Client: The target is a PqqD family protein from Solimonas, possibly one domain of it: MNASPQTPAFKASLAKGVTLTRIEGKSVLFSTRTGESYGLNDIGAEMLAKLFAADSLQAAKQIGAEYNAPEAEIHQDLAELVGELAGLKLVEVRK

The starting binder is a nanobody: QVQLQESGGGLVQAGGSLRLSCAASGRTYRINLIGWFRQAPGKEREFVATVRWRDGSTVYADFVKGRFTLSRDNAKNMVYLQMNSLKPEDTAVYYCGADTGFIITDDGYDYDYWGQGTQVTVSS

Where does it sit?

Consultant: On a site formed mainly by target helices, including Asp42 to Met47 and Glu73 to Leu88, and by the strand and loop from Tyr38 to Asn41. Numbering is sequential along each chain, with no antibody scheme. The structures and all effects on binding are computed predictions, not measurements. Each trial edits the nanobody and is compared with the parent, the best design so far.

Client: The first trial is p.Asp112Asn, in CDR3, where the aspartate has no steady target contact.

Consultant: The ranking is essentially unchanged, so the parent stays. Asparagine makes no lasting contact either, which suggests this charge matters little.

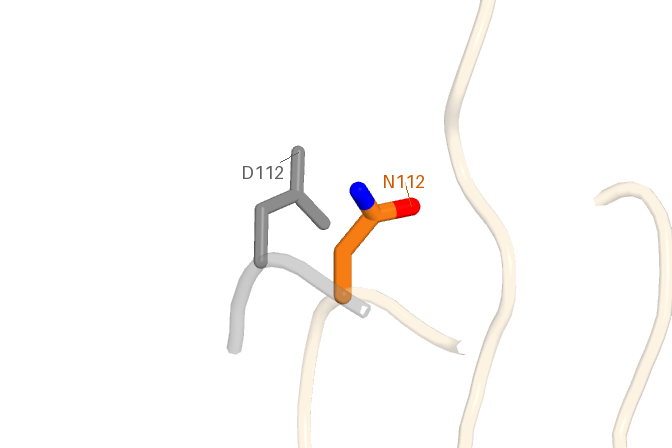
Close-up of p.Asp112Asn, with no target residue near enough to draw; close-ups show the old side chain gray, the new one orange and target residues blue. Only one of the repeated predictions is pictured each time, with dashes for its possible hydrogen bonds; a bond that most other predictions lack is treated as absent in the text.

Client: What about p.Ile104Thr? This CDR3 isoleucine packs against target Gly39, Leu40 and Asn41, and forms a backbone-to-backbone hydrogen bond with Gly39.

Consultant: It is predicted to be tolerated, but isn't kept. Threonine preserves that bond and adds another to Gly39's backbone, perhaps offsetting the packing lost at Leu40 and Asn41.

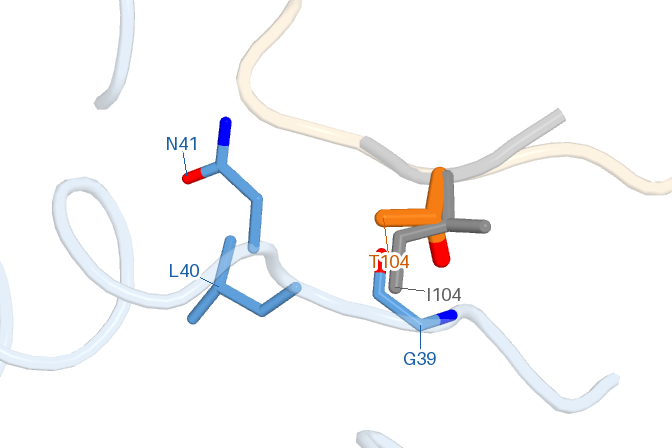
p.Ile104Thr beside target Gly39, Leu40 and Asn41.

Client: And p.Gly101Tyr, in CDR3? The glycine's backbone hydrogen-bonds to target Asn41.

Consultant: It ranks level with the parent, which stays. The bond survives and the ring adds no contact, so there seems to be room for a large side chain.

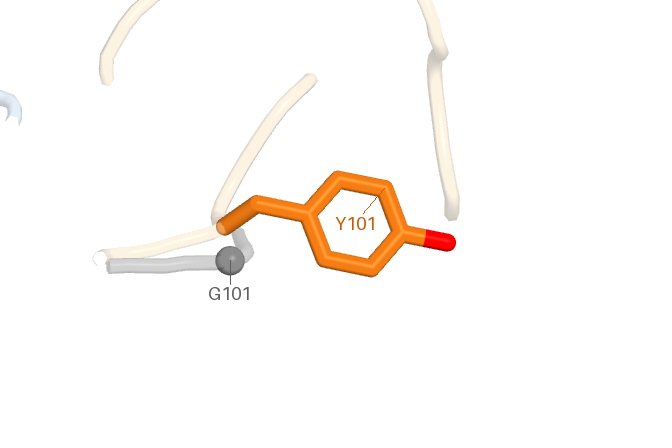
p.Gly101Tyr, with no target residue near enough to draw.

Client: In CDR1, Asn32 rests against target Asn41. What does p.Asn32Tyr do?

Consultant: It ranks higher and becomes the parent. Tyrosine covers both Asn41 and Asp42 of the target, and binder Arg52 gains a hydrogen bond to target Gly25's backbone. The ring's broader reach probably helps.

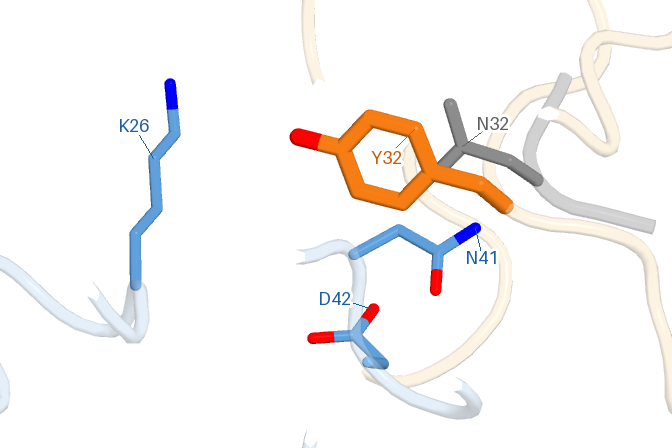
p.Asn32Tyr with target Lys26, Asn41 and Asp42.

Client: Then p.Arg30Pro, in CDR1. The arginine lies against target Asp77 and forms salt bridges with it and Glu80.

Consultant: By the model, that design is far less likely to bind, and it is dropped. Proline only grazes target Ile43 and Asp77. Both bridges go, as do binder Arg27's bridge to target Glu73 and binder Tyr29's hydrogen bond to Asp77. Lost charge pairing is a likely cause, and proline may also distort the loop.

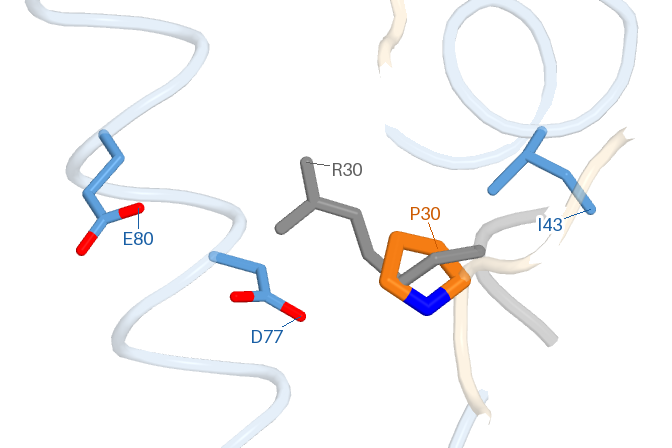
p.Arg30Pro with target Ile43, Asp77 and Glu80.

Client: How about p.Arg30Ile, replacing the same partner of target Asp77 and Glu80?

Consultant: It ranks far lower and is discarded. The prediction settles on no reliable placement, so there are no contacts to interpret. Still, two poor uncharged replacements point to the missing positive charge more than to proline's rigidity.

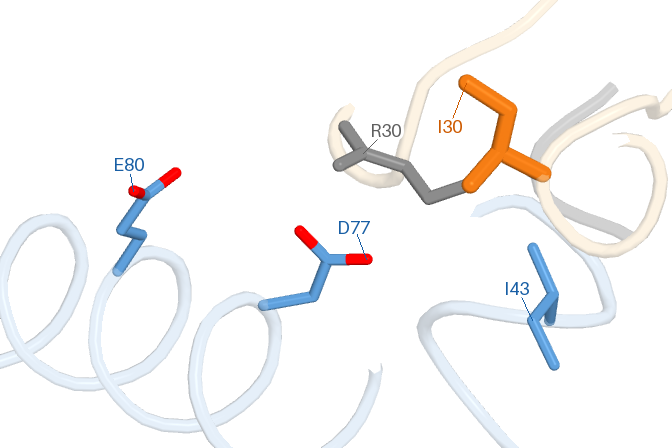
p.Arg30Ile with target Ile43, Asp77 and Glu80.

Client: What of p.Tyr32Arg, where the ring covers target Asn41 and Asp42?

Consultant: The edit is predicted to be severely damaging, so tyrosine stays. Arginine just brushes Asn41 and forms no bridge with Asp42, while binder Arg52 loses its bond to target Gly25. A flexible, charged chain apparently cannot replace the ring's packing.

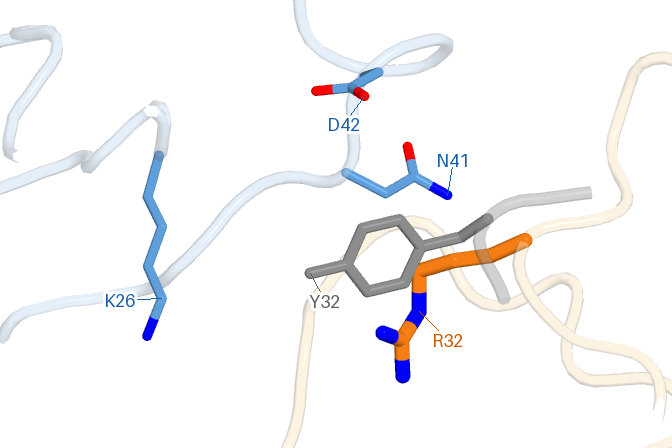
p.Tyr32Arg with target Lys26, Asn41 and Asp42.

Client: Consider p.Phe102His, in CDR3. Phenylalanine contacts target Ile43, Gly44, Met47, Asp77, Glu80 and Leu81, and its backbone pairs with Asn41's.

Consultant: That ranks far below the parent and is rejected. Histidine keeps the backbone bond but packs only against Gly44 and Leu81, and binder Arg30 loses its bridge to target Glu80. A smaller, polar ring probably suits this largely hydrophobic pocket poorly.

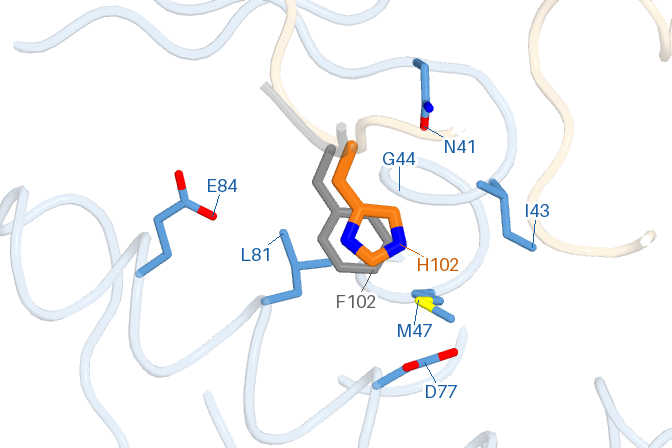
p.Phe102His with target Asn41, Ile43, Gly44, Met47, Asp77, Leu81 and Glu84.

Client: And p.Arg27Glu? This CDR1 arginine lies along target Glu73 and bridges to it and Asp77.

Consultant: The model makes this design less likely to bind, so arginine remains. Glutamate puts a negative charge beside both acids, presumably turning attraction into repulsion.

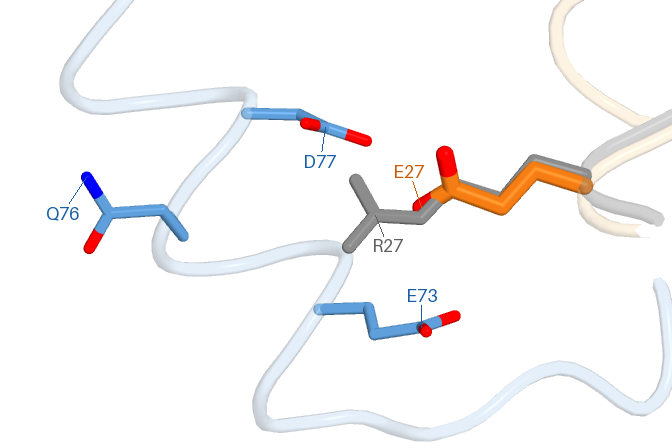
p.Arg27Glu with target Glu73, Gln76 and Asp77.

Client: What happens with p.Gly101Arg, at the glycine whose backbone bonds to target Asn41?

Consultant: It is predicted to be advantageous and joins Tyr32 in the parent. Arginine shows only the same backbone bond, so the contacts don't explain the gain. Longer-range attraction to the acidic site is possible, and would fit neutral tyrosine's lack of effect, though that trial had a different parent.

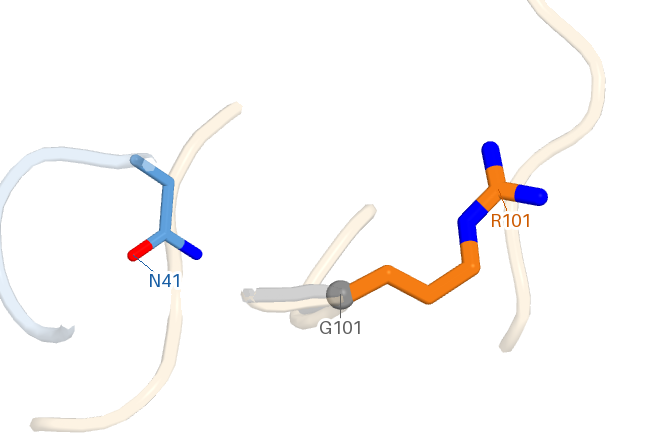
p.Gly101Arg beside target Asn41.

Client: Take p.Phe102Leu. In this parent, the ring touches target Ile43, Gly44, Met47, Glu80 and Leu81, with the backbone bonded to Asn41.

Consultant: Binding is much less likely, by the model, and phenylalanine stays. Leucine holds the backbone bond but loses Ile43 and Glu80, and binder Arg30's bridge to Glu80 again disappears. Hydrophobicity alone seems insufficient: the pocket appears to need the ring's size and shape.

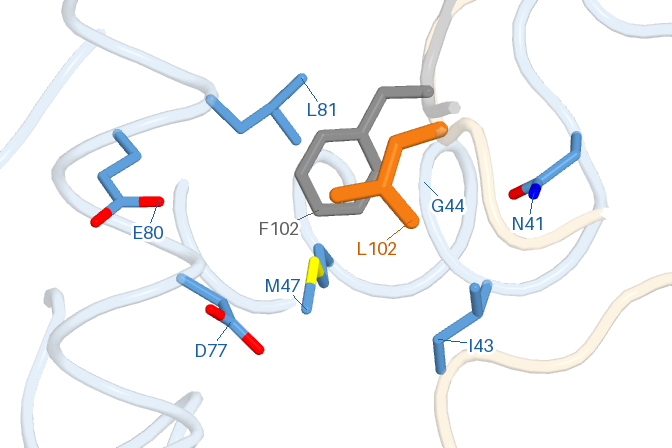
p.Phe102Leu with target Asn41, Ile43, Gly44, Met47, Asp77, Glu80 and Leu81.

Client: What about p.Tyr32Asn, returning the starting residue in place of the ring on target Asn41 and Asp42?

Consultant: The reversion ranks far lower and isn't adopted. Asparagine reaches only Asn41, and binder Tyr29 loses touch with target Ala69. Tyrosine's wider coverage seems to matter with binder Arg101 present too.

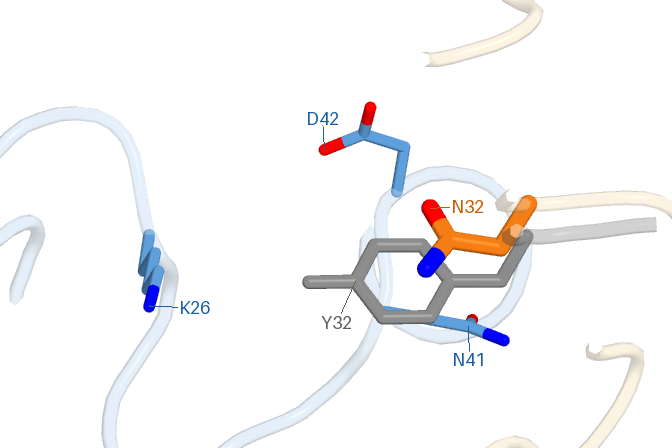
p.Tyr32Asn with target Lys26, Asn41 and Asp42.

Client: And p.Arg27Tyr? Here the arginine packs against target Glu73, bridges to it and Asp77, and hydrogen-bonds to Gln76.

Consultant: Heavy damage is predicted, so the parent stands. Tyrosine touches and hydrogen-bonds to Glu73 but cannot form salt bridges. Binder Arg52, in CDR2, also loses its links to target Gly25 and Asp42. Both replacements suggest a need for positive charge, although that doesn't explain why tyrosine costs more than glutamate.

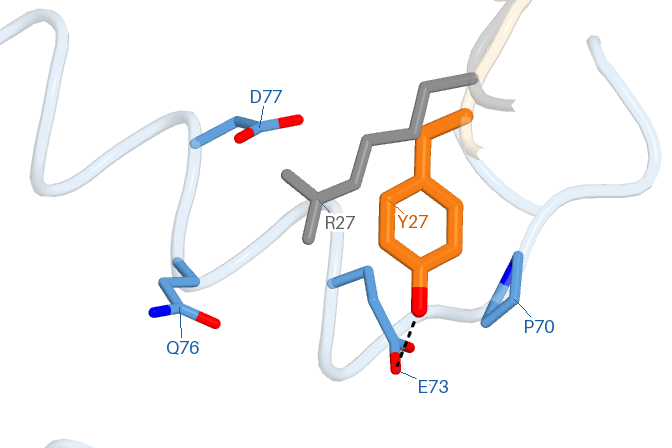
p.Arg27Tyr with target Pro70, Glu73, Gln76 and Asp77.

Client: How does p.Ile103Thr fare? This CDR3 isoleucine nestles against target Tyr38 and Leu85.

Consultant: It ranks lower and is set aside. Threonine leaves Tyr38 and only skims target Gly39, Glu84 and Leu85, probably being too short and polar for this hydrophobic patch.

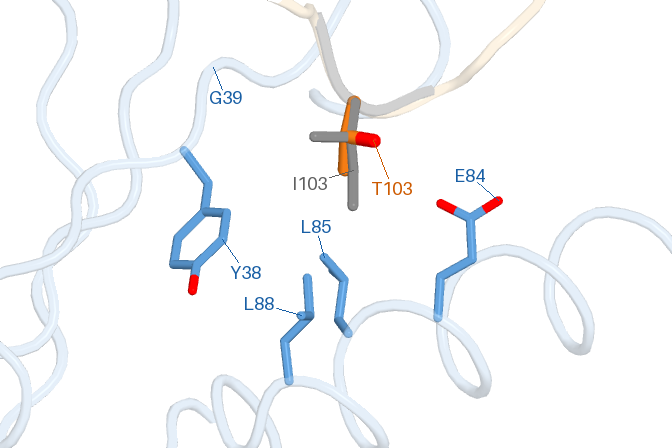
p.Ile103Thr with target Tyr38, Gly39, Glu84, Leu85 and Leu88.

Client: What about p.Ile104Thr on this parent? Isoleucine still packs along target Gly39, Leu40 and Asn41, backbone bonded to Gly39.

Consultant: Again the ranking holds steady, and isoleucine stays. Threonine keeps the backbone pairing and adds its bond to Gly39, losing only Leu40. The backbone seems to matter more here than side-chain hydrophobicity.

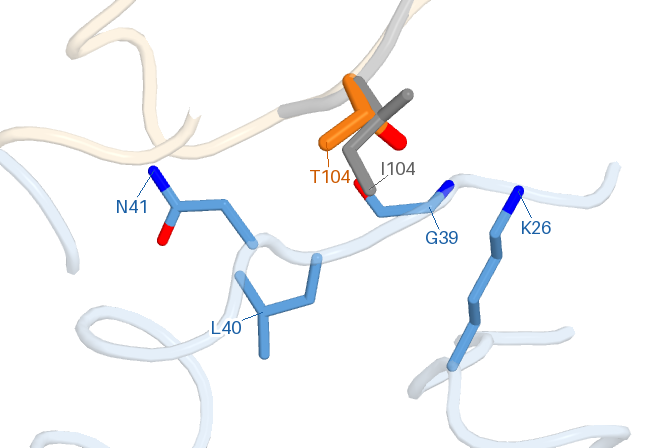
p.Ile104Thr with target Lys26, Gly39, Leu40 and Asn41.

Client: Then p.Thr100His, in CDR3, where threonine makes only glancing contact with target Asn41.

Consultant: It is predicted to be damaging and isn't kept. Histidine touches Asn41 just as lightly, but binder Phe102 shifts from target Ile43 toward Asp77, and binder Tyr29 loses target Ala69. The extra bulk may unsettle nearby side chains.

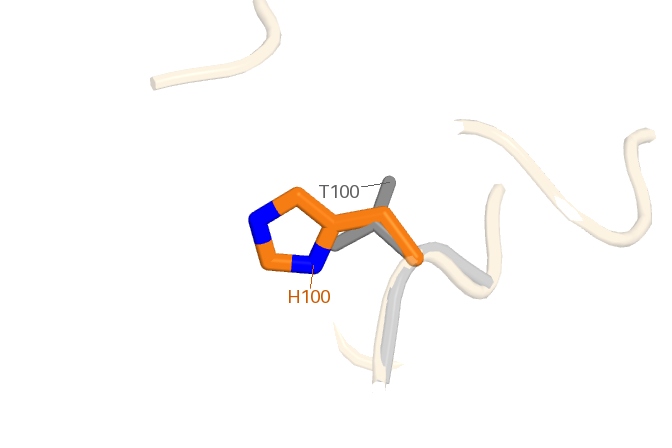
p.Thr100His, with no target residue near enough to draw.

Client: And p.Tyr32Ala, removing the ring from target Asn41 and Asp42?

Consultant: This one ranks lower, so tyrosine is retained. Alanine touches only Asn41, and binder Tyr29 again loses target Ala69. Every alternative to tyrosine misses Asp42, which may account for their deficits, but the contacts don't show why alanine costs less than asparagine.

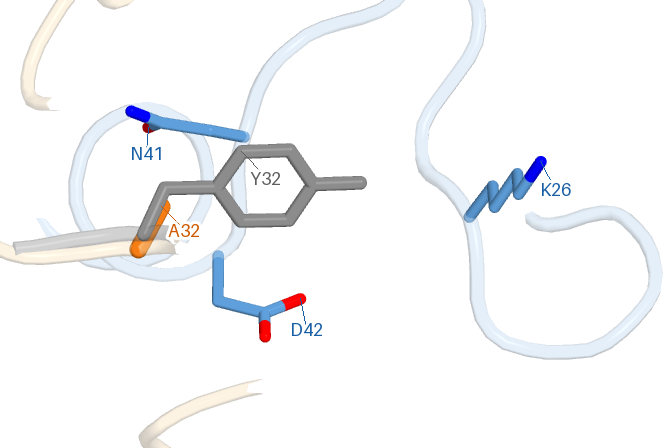
p.Tyr32Ala with target Lys26, Asn41 and Asp42.

Client: Which design is best overall?

Consultant: The one carrying p.Asn32Tyr + p.Gly101Arg, which ranks far higher than the start and has a confidently predicted interface: QVQLQESGGGLVQAGGSLRLSCAASGRTYRIYLIGWFRQAPGKEREFVATVRWRDGSTVYADFVKGRFTLSRDNAKNMVYLQMNSLKPEDTAVYYCGADTRFIITDDGYDYDYWGQGTQVTVSS

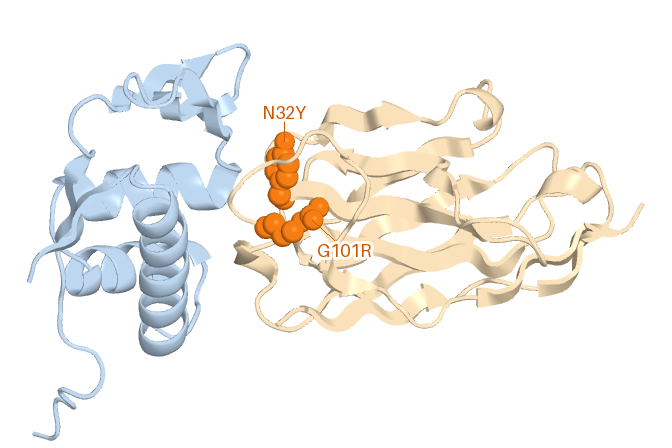
The whole final complex, target pale blue and binder pale orange, with the changed side chains, Tyr32 and Arg101, as orange spheres.

Client: So what does this target want from a binder?

Consultant: The predictions favor arginines at binder positions 27 and 30, facing target Glu73, Asp77 and Glu80. They favor phenylalanine at 102 in the pocket around target Ile43, Met47 and Leu81, a hydrophobic residue like isoleucine at 103 against target Tyr38 and Leu85, and tyrosine at 32 over target Asn41 and Asp42. Arginine is preferred at 101, for uncertain reasons.

Binder residues 101, 102 and 104 hold target Gly39 and Asn41 through backbone bonds, with 104 accepting isoleucine or threonine. Binder Tyr29, Arg52 and Arg54 also contribute contacts, but no trial edits them.

By the model, avoid removing or reversing the charges at 27 and 30, giving up the ring at 32, putting smaller or more polar side chains at 102 and 103, and adding histidine's bulk at 100.